User: The target is the CP-type G domain of the small ribosomal subunit biogenesis GTPase RsgA from Porphyromonas gingivalis.

Target sequence: LSKESHILGANLDAAVLVCTINDPVTTTVFIDRFLATAEAYRVPVILVFNKIDCYTQEDRLQLDRLSAVYTAIGYPCCHVSAITGEGLPDLKSLLDGKLTLLAGHSGVGKSSLINALIPHADLRTGAISQAHHTGMHTTTFSQMIDFPDLSPGSALIDTPGIKGF

Starting minibinder: MSKIEKMIRIQVKAIKKREGLFPFIADTPEEALEEYIEANKDVYALALGKTVDEVIELIKSIFKEKN

Advisor: All structures and binding outcomes discussed here are computed, not measured.

User: The binder's loop residue Phe22 grazes target Thr28. How does p.Phe22Asn affect the thermodynamic favourability of binding?

Advisor: It is predicted to be essentially unaffected. Asn22 also just grazes that threonine, suggesting the ring contributes little. The edit is not kept.

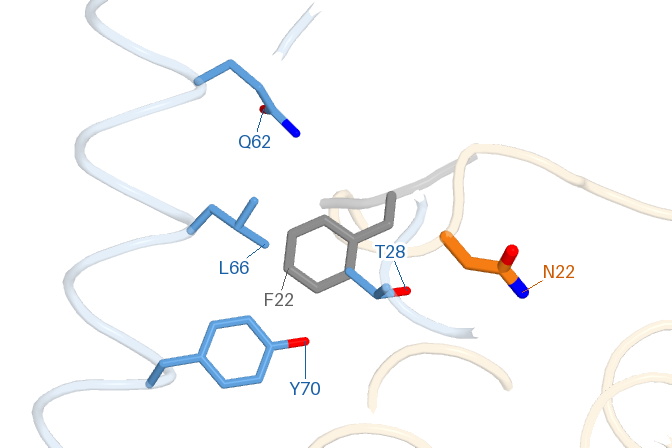
The p.Phe22Asn edit (old side chain gray, new orange) with target Thr28 and Gln62 (blue). In every panel, a dashed line is a polar contact in that particular model; only those that persist from model to model count as bonds in the text.

User: Binder Ala47, in helix 2, rests on target Ala36. Does p.Phe22Asn/p.Ala47Asn damage binding?

Advisor: It does; predicted binding suffers. Asn47 hydrogen-bonds to target Ala36's backbone, but binder Leu46 leaves target Ala40. Since Asn22 alone is tolerated, the larger residue at 47 is the likely cause.

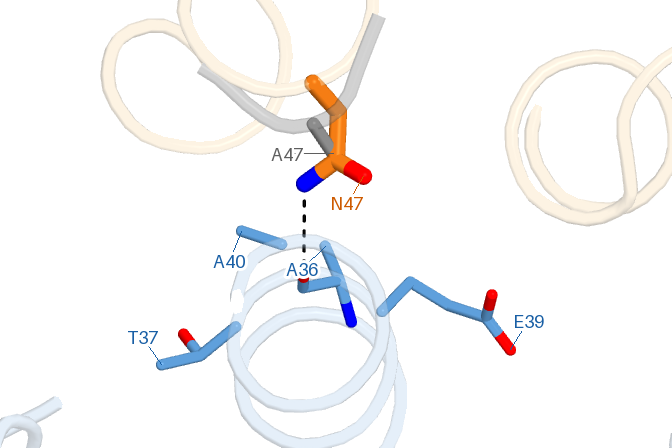
The p.Ala47Asn edit with target Ala36 and Ala40.

User: Binder Met7, in helix 1, lies against target Asp32, Leu35 and Ile73. Does p.Met7Ile improve complementarity?

Advisor: No, modelled binding worsens. Ile7 keeps those partners, but binder Gln11 loses its hydrogen bonds to target Asp32 and Tyr70, perhaps disturbed by the branched side chain one turn away.

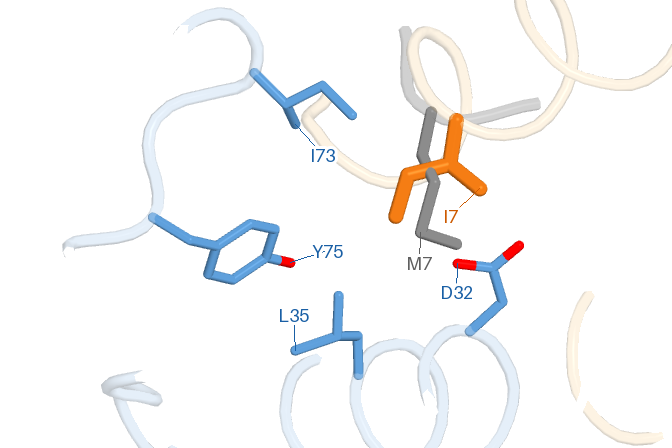
The p.Met7Ile edit with target Asp32, Leu35 and Ile73.

User: Is p.Met7Thr/p.Phe22His, replacing that same methionine and loop ring, a stronger binder than the best design so far?

Advisor: No, it is predicted to be weaker. His22 reaches target Val25 and Thr27, while Thr7 retains only target Asp32. Lost hydrophobic packing may be responsible, though neither edit is isolated.

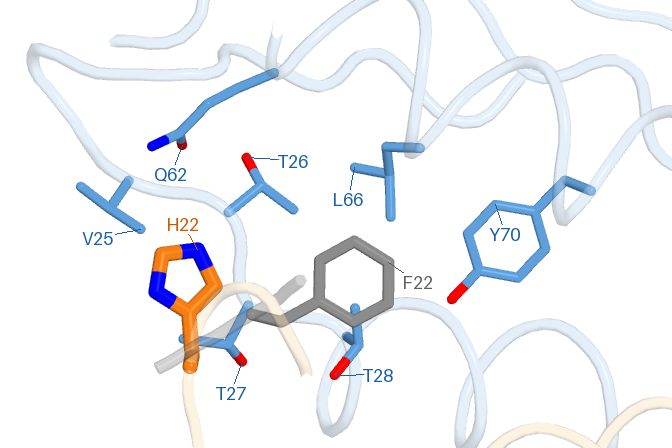
The p.Phe22His edit with target Val25 and Thr27.

User: Binder Ile10, like Met7, touches target Ile73. My colleague thinks p.Met7Asn/p.Ile10Phe binds more poorly. Is that true?

Advisor: Probably, according to the predictions. Asn7 hydrogen-bonds to target Asp32, Phe10 shifts to target Val69, and binder Gln11 loses its hydrogen bonds. Asn7 may compete with it for the aspartate.

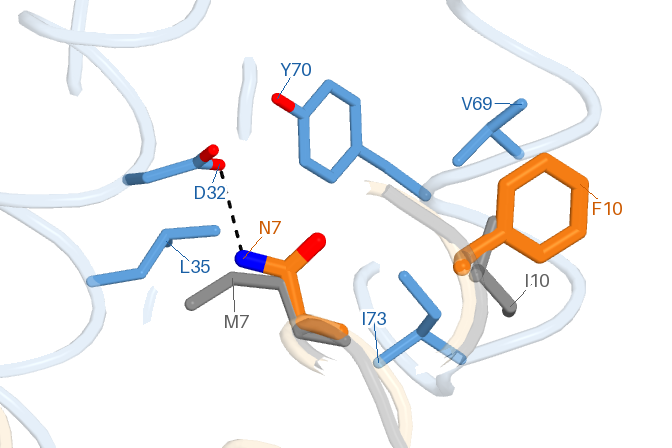
The p.Met7Asn/p.Ile10Phe edits with target Asp32, Val69 and Ile73.

User: Binder Asn40, in helix 2, brushes target Val29 and Arg33. What does p.Asn40Asp do to the favourability of binding?

Advisor: Computed favourability goes down, despite a salt bridge to target Arg33. Nearby target Asp32 may repel the new carboxylate, and binder Gln11 loses its bond to target Tyr70.

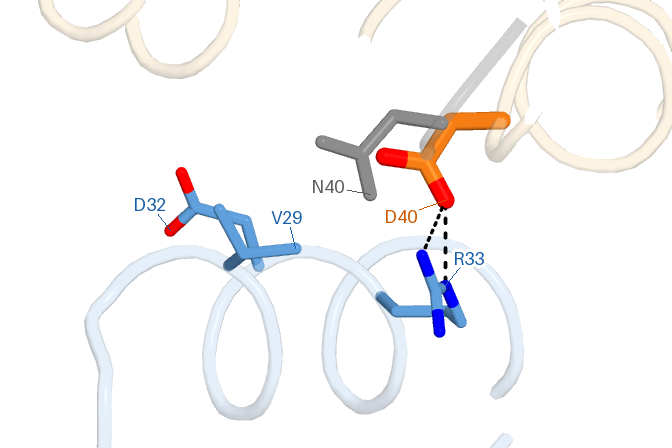
The p.Asn40Asp edit with target Val29, Asp32 and Arg33.

User: Binder Ile4, in helix 1, sits against target Ala36 and Glu39. Assess whether p.Ile4Asp damages binding.

Advisor: It does; predicted binding suffers greatly, and no reliable pose emerges. Plausibly, aspartate removes hydrophobic packing while placing negative charge beside the target's glutamate.

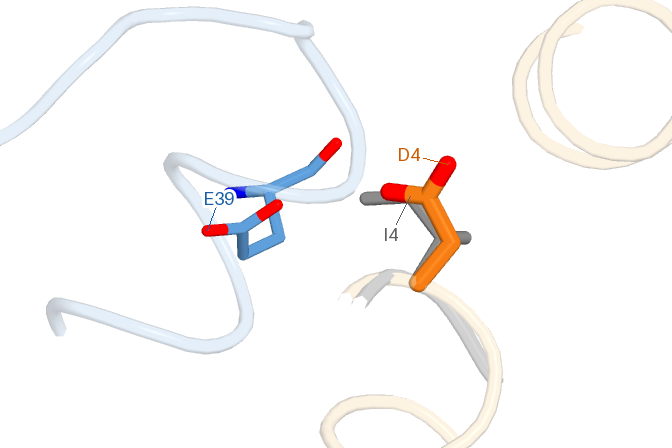
The p.Ile4Asp edit with target Glu39, the old binder overlaid on the new pose.

User: Binder Lys6, in helix 1, touches target Ile73 and hydrogen-bonds to target Ala72's backbone. Does p.Lys6Glu improve complementarity?

Advisor: No, modelled binding is about unchanged. Glu6 keeps the isoleucine contact without the hydrogen bond, so that bond seems dispensable.

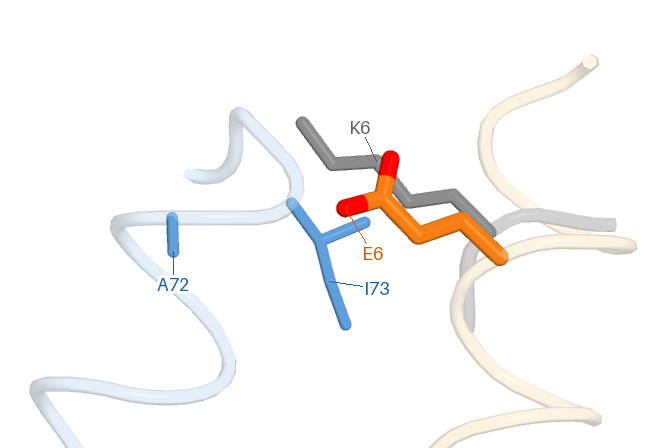
The p.Lys6Glu edit with target Ala72 and Ile73.

User: Returning to binder Met7, against target Asp32, Leu35 and Ile73, is p.Met7Tyr a stronger binder?

Advisor: No, it is predicted to be far weaker. Tyr7 hydrogen-bonds to target Asp32 and Tyr70, but binder Gln11 loses that aspartate and binder Ile10 loses target Ile73. The ring appears to crowd out its neighbours. The starting sequence remains the best design so far.

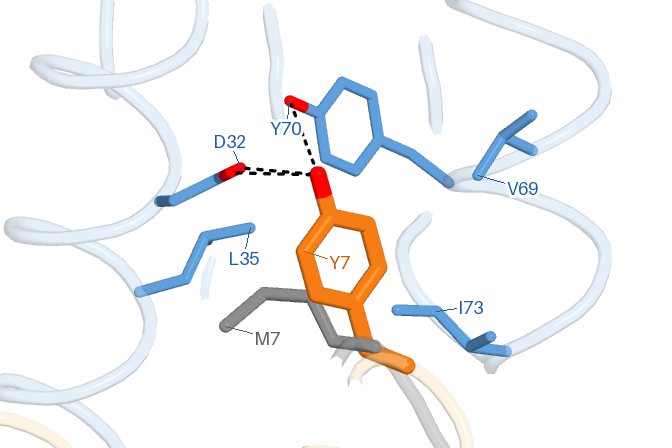
The p.Met7Tyr edit with target Asp32, Tyr70 and Ile73.

User: Binder Gln11, in helix 1, hydrogen-bonds to target Asp32 and Tyr70. My colleague expects p.Gln11Arg to bind more poorly. Do you agree?

Advisor: No, it is predicted to bind more strongly and is carried forward. Arg11 forms a salt bridge with target Asp32, keeps the bond to target Tyr70 and reaches target Thr28. Pairing charges while preserving the hydrogen bond likely explains the gain.

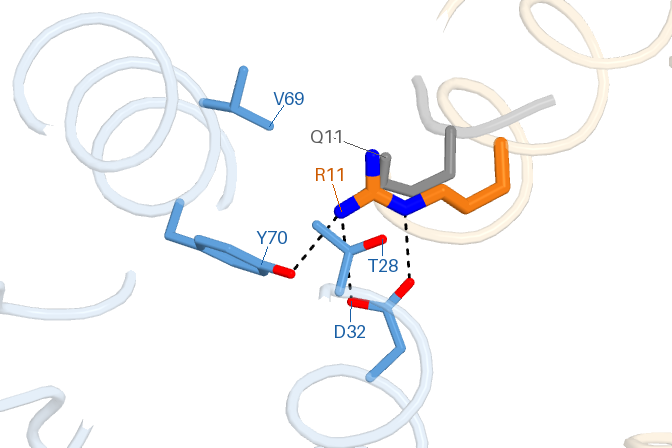
The p.Gln11Arg edit with target Thr28, Asp32 and Tyr70.

User: Binder Ile10 now contacts target Val69 and Ile73, while binder Ala47 meets target Ala36. How does p.Ile10Tyr/p.Ala47Arg affect favourability?

Advisor: It falls sharply in the predictions, with no dependable pose. Either larger side chain could obstruct close packing; this step cannot separate them.

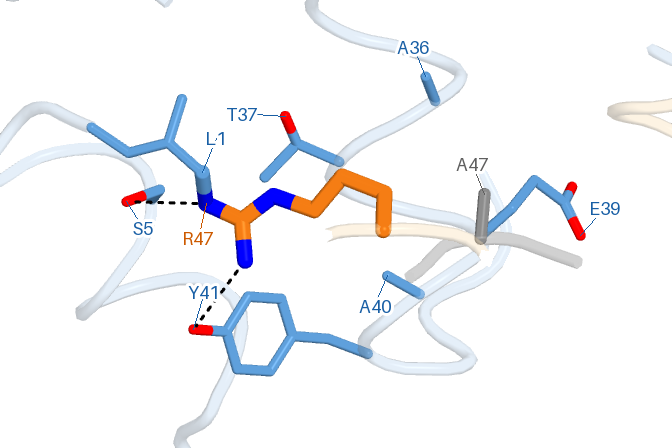
The p.Ala47Arg edit with target Ala36, Glu39 and Ala40.

User: Binder Lys6 touches target Ile73, and binder Val43, in helix 2, touches target Leu1, Ala36 and Thr37. Does p.Lys6Asp/p.Val43Met damage binding?

Advisor: It does; computed binding suffers. Asp6 scarcely reaches the isoleucine, and Met43 trades target Leu1 for Arg33. The shorter residue at 6, the longer at 43, or both may fit less well.

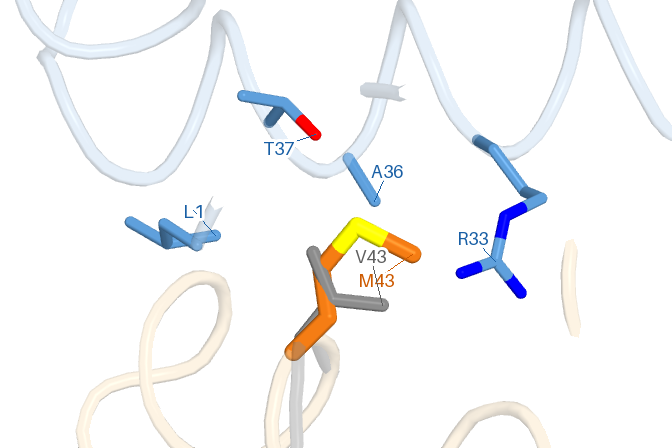
The p.Val43Met edit with target Leu1, Arg33, Ala36 and Thr37.

User: Binder Met7 still nestles among target Asp32, Leu35 and Ile73, and binder Ala47 against target Ala36. Does p.Met7Arg/p.Ala47Tyr improve complementarity?

Advisor: No, predicted binding becomes much worse, leaving no trustworthy pose to inspect. A charge beside hydrophobic residues and a ring in an alanine-sized space could each be responsible.

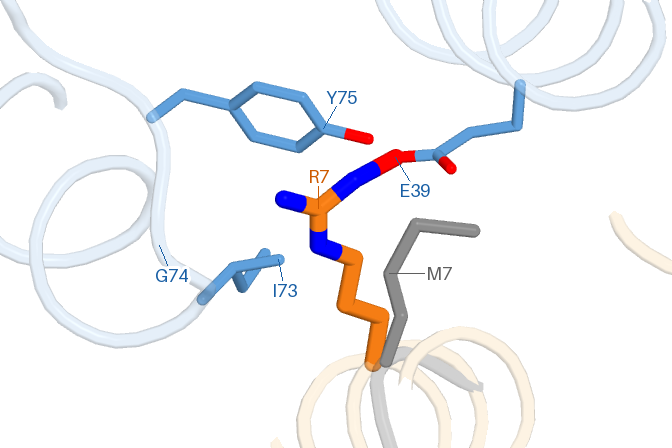
The p.Met7Arg edit with target Glu39, Ile73 and Tyr75, the old binder overlaid on the new pose.

User: In the binder, loop residue Leu21 skims target Gln62, and helix 2's Leu46 contacts target Leu1. Is p.Leu21Phe/p.Leu46Glu a stronger binder than the best design so far?

Advisor: No, predicted binding is much the same, and neither edit is kept. Phe21 finds no lasting partner and Glu46 still contacts target Leu1, suggesting both positions are peripheral.

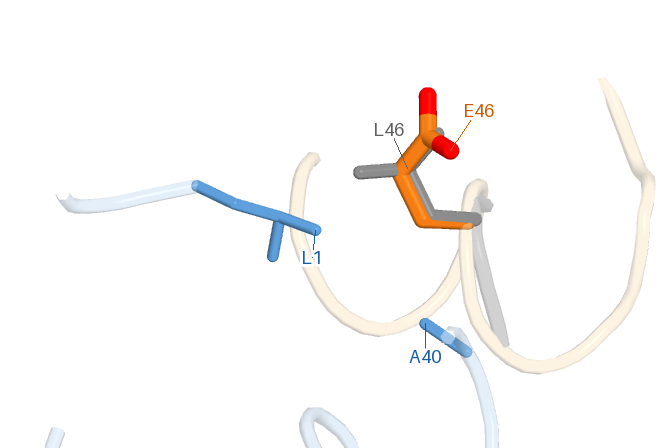
The p.Leu46Glu edit with target Leu1 and Ala40.

User: Binder Asn40 now makes only glancing contact with target Arg33. My colleague suspects p.Asn40Trp binds more poorly. What is your opinion?

Advisor: It is predicted to bind more strongly, and it joins Arg11 in the best design so far. Trp40 lies against target Asp32 and Arg33, and binder Ala47's backbone gains a hydrogen bond to target Arg42. The broad ring probably covers the nonpolar parts of the aspartate and neighbouring arginine better than a short polar side chain can.

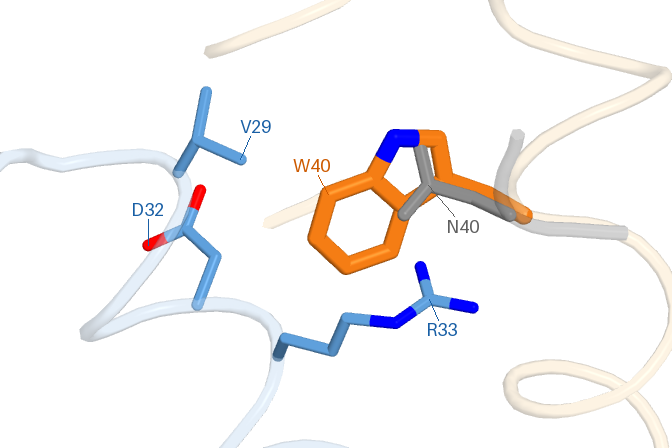
The p.Asn40Trp edit with target Val29, Asp32 and Arg33.

User: Binder Pro23, in the loop, has no consistent partner on the target. How does p.Pro23Leu affect the favourability of binding?

Advisor: Computed favourability hardly moves, and the edit is dropped. Leu23 does not engage the target either, which likely explains the indifference.

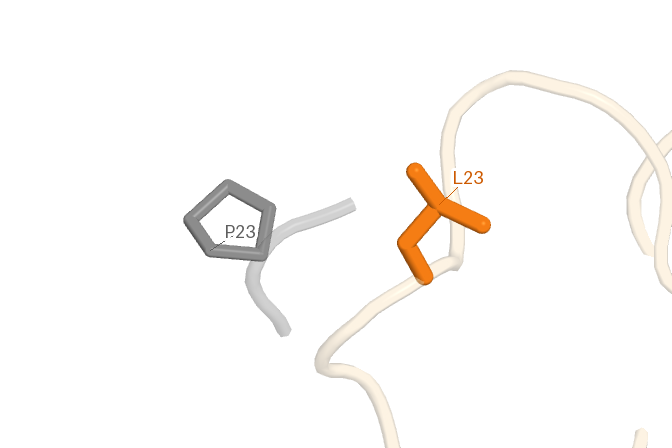
The p.Pro23Leu edit, the old binder overlaid on the new pose, with no target residue near enough to draw.

User: Binder Lys17, in helix 1, makes no sustained contact with the target, while binder Trp40 covers target Asp32 and Arg33. Does p.Lys17Tyr/p.Trp40Phe damage binding?

Advisor: It doesn't; modelled binding improves slightly, and both edits are carried forward. Phe40 keeps both partners and adds target Val29, while Tyr17 finds none. The smaller ring may sit more snugly, but an indirect effect of Tyr17 cannot be excluded.

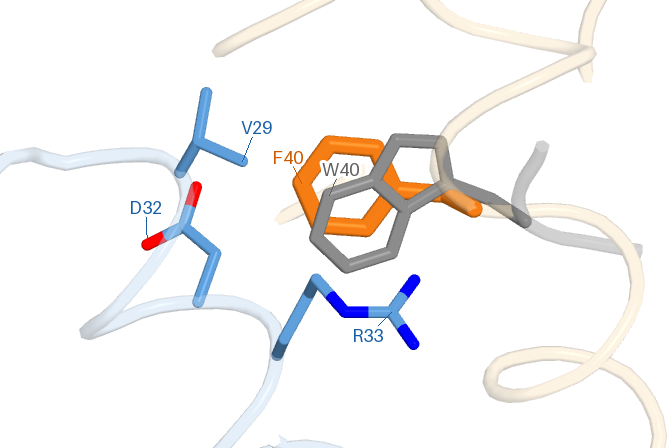
The p.Trp40Phe edit with target Val29, Asp32 and Arg33.

User: In this design, binder Met7 touches target Asp32 and Ile73. Does p.Met7Ile improve complementarity here?

Advisor: No, predicted binding is about unchanged, so methionine stays. Ile7 contacts target Asp32, Leu35 and Ile73. The same edit is unfavourable beside binder Gln11, so perhaps Arg11 holds its partners more securely and tolerates a branched neighbour, although positions 17 and 40 also differ.

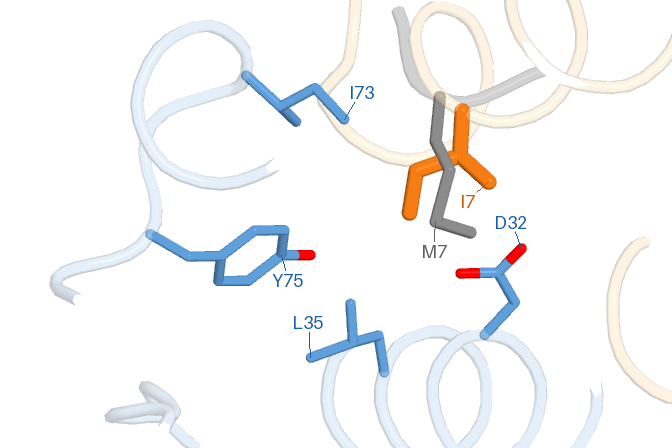
The p.Met7Ile edit with target Asp32, Leu35 and Ile73.

User: Which design is best overall?

Advisor: The one carrying p.Gln11Arg/p.Lys17Tyr/p.Asn40Phe, which is predicted to bind far better than the starting minibinder.

Final sequence: MSKIEKMIRIRVKAIKYREGLFPFIADTPEEALEEYIEAFKDVYALALGKTVDEVIELIKSIFKEKN

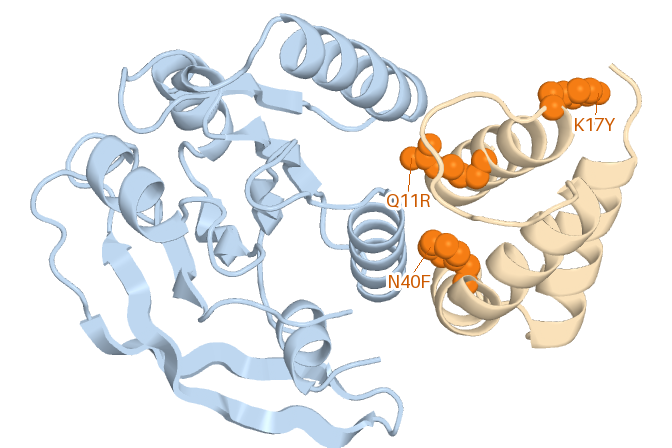
The final complex, target pale blue and binder pale orange, with side chains that differ from the start as orange spheres.

User: What does this target want from a binder?

Advisor: The predictions favour two helices fitted closely against the target's helical surface. In binder helix 1, they prefer arginine at 11 to link target Asp32 and Tyr70, with aliphatic side chains nearby: Ile4 against target Ala36 and Glu39, Met7 against target Asp32 and Ile73, and Ile10 against target Val69 and Ile73. In helix 2, they favour an aromatic ring at 40 over target Asp32 and Arg33, and compact Val43 and Ala47 around target Ala36.

They disfavour aspartate at binder positions 4 and 40 and tyrosine at 7. Paired edits also suggest avoiding polar or charged residues at 7 and extra bulk at 10, 43 and 47. The binder's loop at 21 to 23 tolerates changes without predicted gain, and a new hydrogen bond or salt bridge is not expected to help if it displaces those made by position 11.